# Nanobody variants against a Helicobacter Se/S carrier protein-like domain

The starting design was a nanobody modelled against a largely helical surface of a putative Se/S carrier protein-like domain-containing protein from Helicobacter.

Target: MAKPNIEGYVLVYTTSSAFESESILQNLGIPIKLVPTPREFSSDCGIAIWFQCEDETVIKDTLDSANIEYEIAKK

Starting nanobody: EVQLVESGGGVVQPGGSLRLSCAASGFTFSDYAMYWYRQAAGIERELIASITTDGTAYYADSVKGRFTISRDNSENTMYLQMNSLRAEDTGLYYCVKAAQWPGPSSREPYVWGQGTLVTVSS

Structure prediction before any mutation:
Amino acid sequence: MAKPNIEGYVLVYTTSSAFESESILQNLGIPIKLVPTPREFSSDCGIAIWFQCEDETVIKDTLDSANIEYEIAKK
Amino acid sequence: EVQLVESGGGVVQPGGSLRLSCAASGFTFSDYAMYWYRQAAGIERELIASITTDGTAYYADSVKGRFTISRDNSENTMYLQMNSLRAEDTGLYYCVKAAQWPGPSSREPYVWGQGTLVTVSS
Repeated sequence: MAKPNIEGYVLVYTTSSAFESESILQNLGIPIKLVPTPREFSSDCGIAIWFQCEDETVIKDTLDSANIEYEIAKK
Repeated sequence: EVQLVESGGGVVQPGGSLRLSCAASGFTFSDYAMYWYRQAAGIERELIASITTDGTAYYADSVKGRFTISRDNSENTMYLQMNSLRAEDTGLYYCVKAAQWPGPSSREPYVWGQGTLVTVSS
């Protein structure tokens, strides 16, 4: 049985975007963690936001509304 | 038991307005962010608005400028004011409780109401 991706990473371009994203997402009750960017996903700031795929839609819509530039990477 | 009960849906003409309410019980309402989702037939559910515990609001582009989310923590109620309604706003509107609050880190499930139907037809 193939299982879809169960977690992912928000990749941002600056450290300030990482902390701003963390603040917004935590305030909306979305379970996330700041982690070192996994080696297979290059990013400029070296910090990524780990999330569970259940929350992907709310994360994308939230960050879009906050005008934060990001990419989604999934394992 | 957590309960979310939506109301205020109905049939309205394009350009009209509706105000949806979500009455919450079974949890400390003021500790949780809340969301509005909608679902049209044959389409994935769409997050359209969210509101933090202190009242900061976020909106999908599709509703920005037309819809206003708000909350009254003393009444355990969230609202969605919908103005300038369009046919594409037709759908089932769900109130949703966030999975977690800013305090302790234990994850809870998202809780969904049963939805209230909004029909915009000419």

In CDR1, Y35 met target L28 and V58. In CDR2, T52 and Y58 rested against target N27 and I24, respectively, while framework L47 lay against target D61. From CDR3, R107 reached target Q52 and D55, and Y110 also engaged D55. Numbering is sequential along each chain and follows no antibody scheme.

Each variant was compared with the parent sequence, the best design up to that point, and its swaps were kept only if it improved on that parent. All structures and binding effects here are computed and would need confirming by experiment.

## 1. Y35D and Y59F

Binder Y35 hydrogen-bonded to the backbone of target L28 and touched V58, whereas binder Y59 had no steady partner. With both swaps, computed binding went down sharply, and no reliable pose emerged. A charge beside nonpolar target residues was plausibly costly, though neither swap was tested alone.

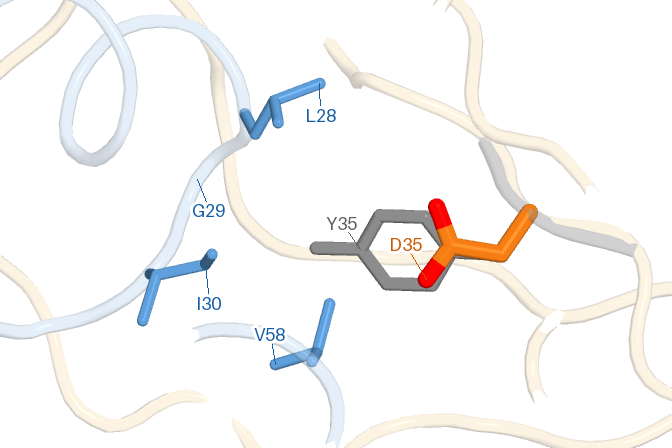
Y35D overlaid on the parent pose, with the old side chain gray, the new one orange and target L28, G29, I30 and V58 blue. These views use one predicted model apiece and draw its polar contacts as dashes; the discussion ignores those that don't recur across predictions.

## 2. A98S

A98, in CDR3, only grazed target L28. Serine brought a predicted gain and entered the parent sequence. It brushed target L28 and G29, contacts too light to explain the improvement.

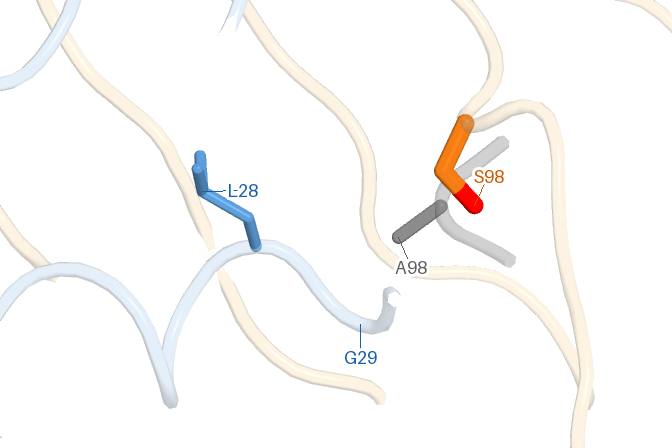
A98S beside target L28 and G29.

## 3. Y58K

Binder Y58 lay against target I24 and hydrogen-bonded to the A66 backbone. The lysine variant was predicted to bind far more weakly and could not be placed reliably. With the surrounding residues as they stood, the tyrosine's contacts apparently mattered.

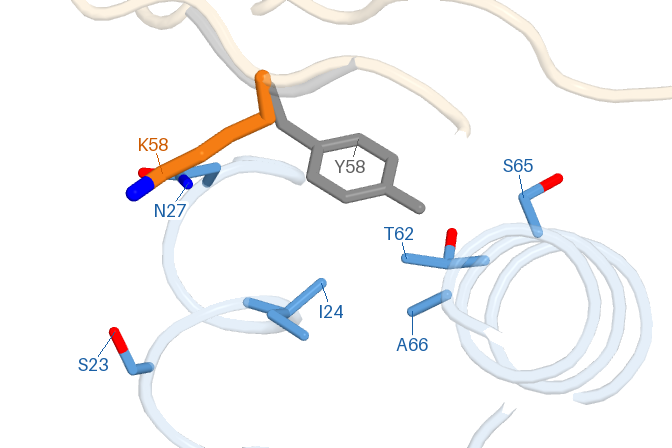
Y58K overlaid near target S23, I24, N27 and A66.

## 4. T52L and Q100L

Binder T52 touched target N27, and Q100 in CDR3 rested on target I30 and P31. Two leucines produced a large predicted loss, leaving the pose uncertain. Both removed polar groups, and either could have been responsible.

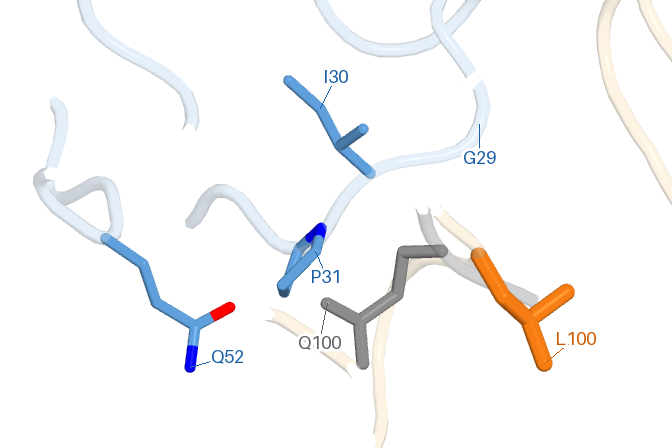
Q100L overlaid near target I30 and P31.

## 5. G103S and Y110D

Binder G103 made no lasting contact, while Y110 hydrogen-bonded to target D55 and leaned on V58. Computed binding fell steeply. There was no dependable pose, but aspartate may have repelled target D55. A contribution from G103S could not be excluded.

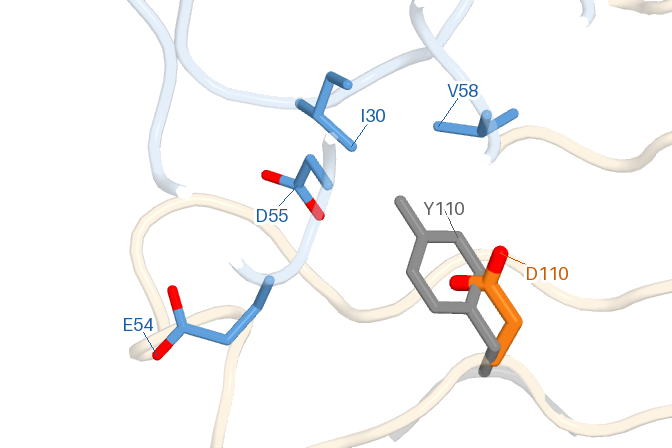
Y110D overlaid near target E54, D55 and V58.

## 6. Y110H

This swap changed only the tyrosine spanning target D55 and V58. A large predicted loss followed, without a settled pose. Histidine can form hydrogen bonds, but its shorter side chain perhaps could not reach both partners.

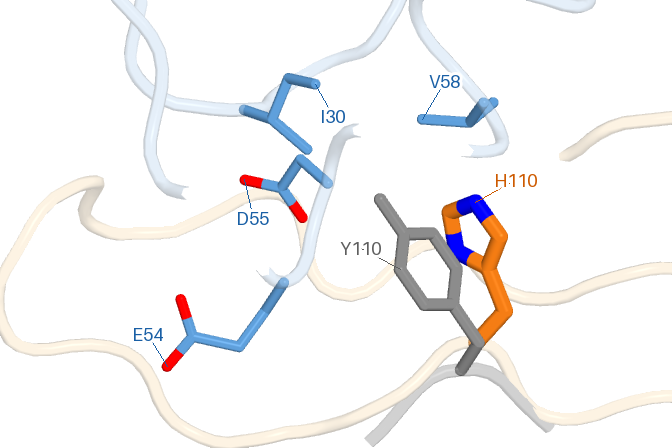
Y110H overlaid near target D55 and V58.

## 7. Y110F

Phenylalanine kept the ring that met target V58 and removed the hydroxyl, the likely donor to target D55. The variant was predicted to bind much more weakly. Although its pose was uncertain, so small a chemical change suggested that the hydroxyl itself mattered.

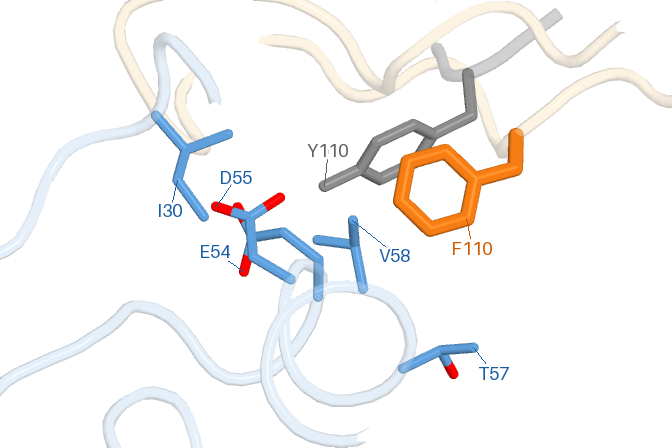
Y110F with target D55, T57 and V58.

## 8. T56R and Y110R

T56, in CDR2, skimmed target N27, while binder Y110 held target D55 and V58. With two arginines, computed binding went far down and no clear pose remained. A positive charge near D55 seemed insufficient to replace tyrosine, although T56R may have done its own damage.

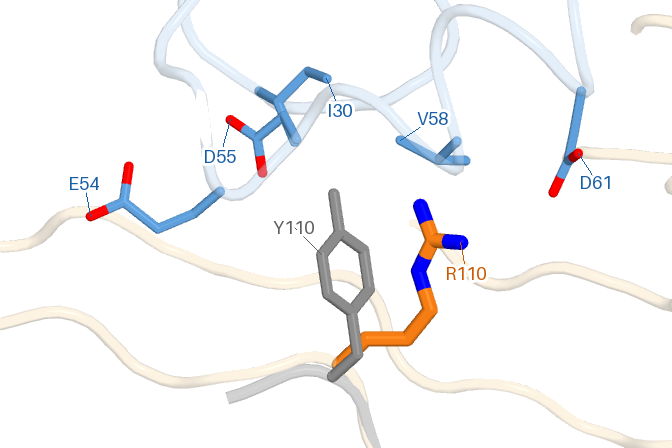
Y110R overlaid near target E54, D55, V58 and D61.

## 9. Y35M and Y110H

Binder Y35 touched target L28 and V58 and bonded to the L28 backbone; binder Y110 engaged target D55 and V58. The predicted loss was large, with no trustworthy pose. Y110H had been very costly alone, so this variant said little about methionine.

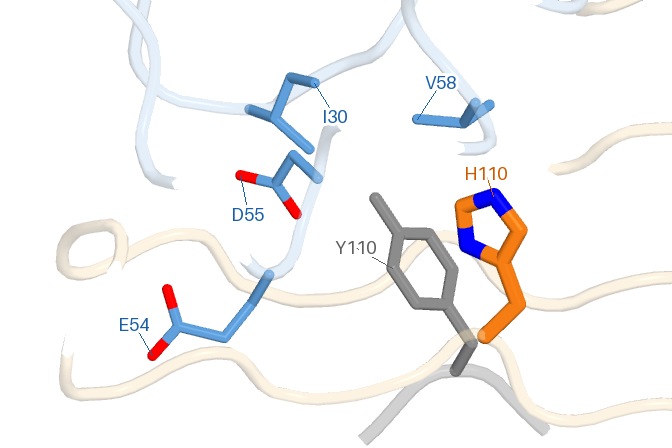
Y110H overlaid near target I30, D55 and V58.

## 10. T52N

Binder T52 sat against target N27. Computed binding went up with asparagine, which joined A98S in the parent sequence. N52 kept the contact, and binder S50 gained a hydrogen bond to target N27. The benefit may therefore have been indirect, with a compact amide letting CDR2 settle around this polar target residue.

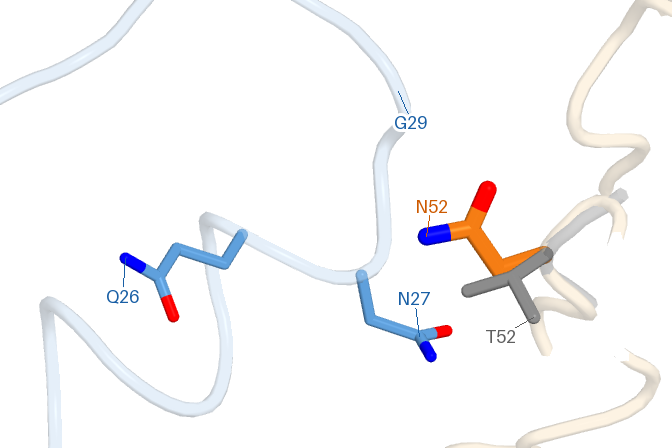
T52N beside target Q26, N27 and G29.

## 11. N52R

Arginine replaced the asparagine resting on target N27. This variant was predicted to bind far more weakly, and its placement was unresolved. The long, charged side chain probably fitted poorly where threonine and asparagine had been accommodated.

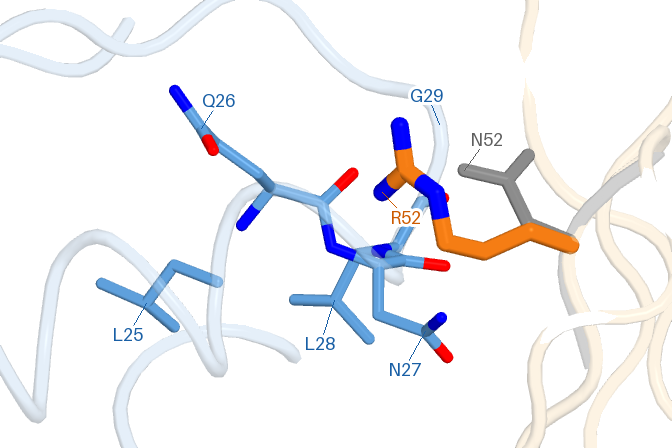
N52R overlaid near target Q26, N27 and L28.

## 12. S98Y

Binder S98 made only glancing contact with target L28. Tyrosine sent computed binding sharply down and gave no reliable pose. Since alanine and serine both fitted, crowding was a likely cause: a light contact need not mean spare room.

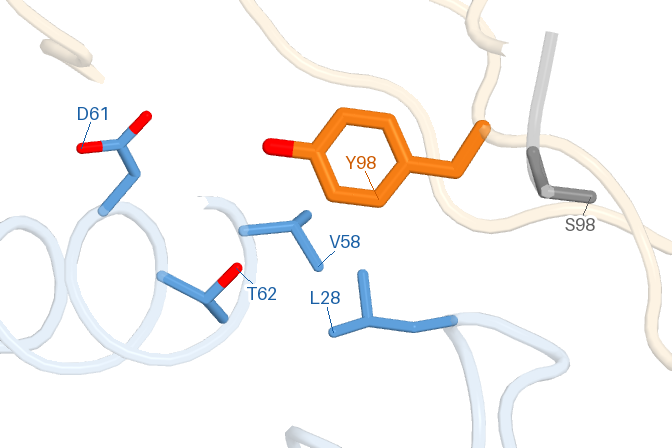
S98Y with target L28, V58, D61 and T62.

## 13. Y35I and Y58K

Binder Y35 touched target L28 and V58 and bonded to the L28 backbone. Binder Y58 lay against target I24 and N27 and bonded to the A66 backbone. The double variant was predicted to bind more tightly and became the parent sequence.

I35 kept a nonpolar contact with target L28, while K58 retained target I24 and N27 and hydrogen-bonded to S23. Elsewhere, binder A33, L47 and D61 gained contacts with target L28, T62 and A66, respectively. Removing two bulky rings may have let the surfaces settle closer. Y58K alone had caused a large predicted loss, so its effect apparently depended on Y35I, the intervening T52N, or both.

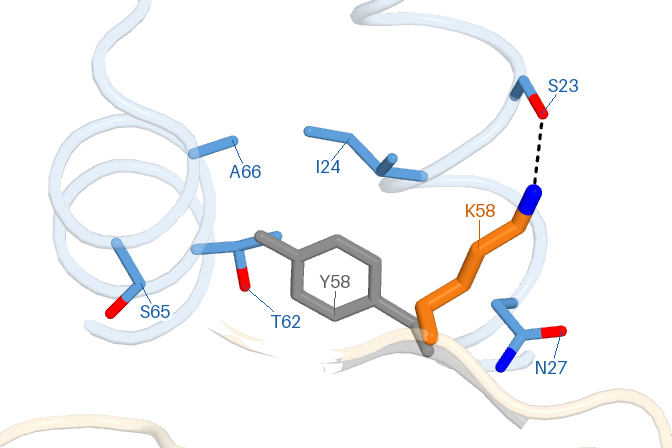
Y58K beside target S23, I24 and N27.

## 14. R107P

Binder R107 formed a hydrogen bond with target Q52 and a salt bridge with target D55. Proline caused a large predicted loss, with no convincing pose. Its side chain could supply neither interaction and may also have distorted CDR3.

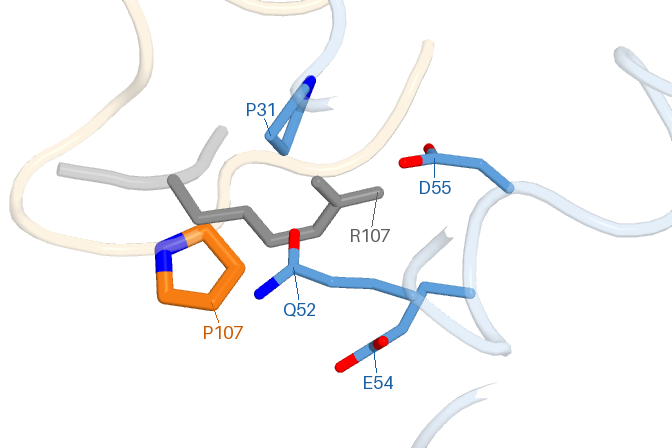
R107P overlaid near target Q52 and D55.

## 15. Y110I

Binder Y110 still bonded to target D55 and rested on V58. With isoleucine, computed binding dropped steeply and the pose became uncertain. As with phenylalanine, a purely nonpolar side chain seemed inadequate.

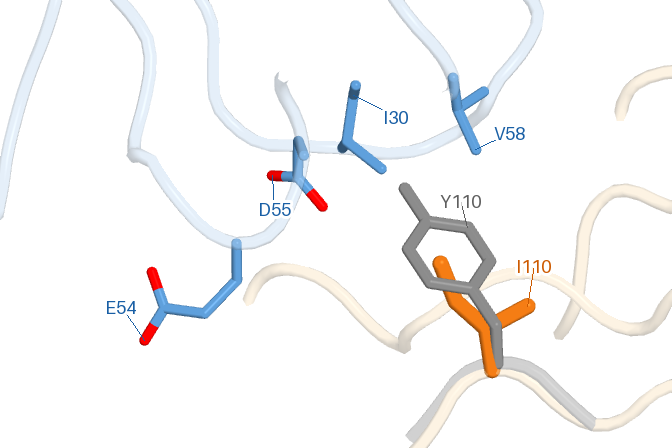
Y110I overlaid near target D55 and V58.

## 16. R107N

Asparagine replaced the arginine linking target Q52 and D55. The variant was predicted to bind much more weakly and lacked a dependable pose. A short, neutral amide could not form the salt bridge and probably lacked the reach for target Q52.

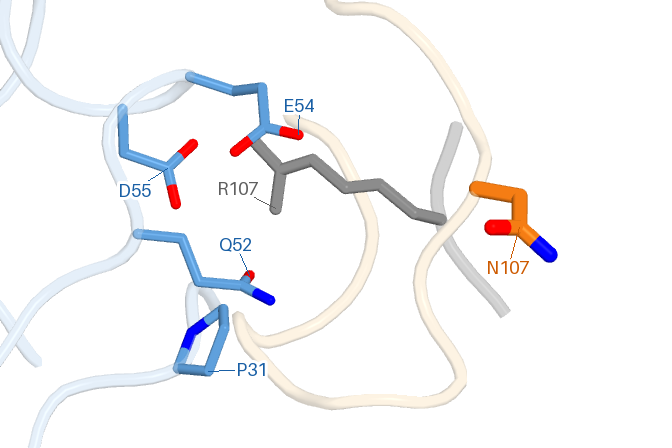
R107N overlaid near target Q52 and D55.

## 17. N52Q

This swap lengthened binder N52, which touched target N27, by one methylene group. Computed binding went down heavily, and no clear pose was found. Because the amide was preserved, length or geometry was the likely problem.

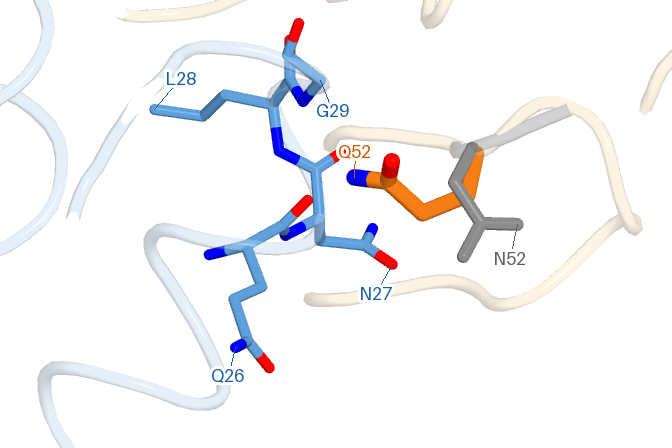
N52Q overlaid near target Q26, N27 and G29.

## The best design and what the target favored

Variant 13 ranked highest. It carried Y35I, T52N, Y58K and A98S, had a confidently modelled interface, and was predicted to bind far more tightly than the start.

Final nanobody: EVQLVESGGGVVQPGGSLRLSCAASGFTFSDYAMIWYRQAAGIERELIASINTDGTAKYADSVKGRFTISRDNSENTMYLQMNSLRAEDTGLYYCVKSAQWPGPSSREPYVWGQGTLVTVSS

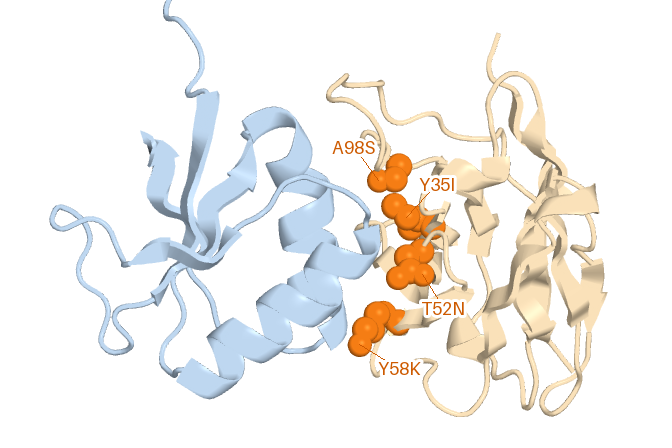
The final complex, with the target pale blue, the binder pale orange and the side chains that differ from the start as orange spheres.

Around target Q52, D55 and V58, the predictions favored a long, positive arginine at binder position 107 and a tyrosine, with both ring and hydroxyl, at 110. Every variant replacing either showed a large predicted loss.

Around target N27 and L28, they favored compact binder residues: asparagine at 52, nonpolar isoleucine at 35, and serine at 98, which hydrogen-bonded to the L28 backbone in the final model. Lysine at 58 was favored only alongside I35 and N52. The framework also took part, with Y37 and R45 engaging target D61 and L47 meeting target D61, T62 and S65, although these positions were never varied.

The predictions argued against longer side chains at binder position 52, a bulky ring at 98 and, less certainly, a negative charge at 35.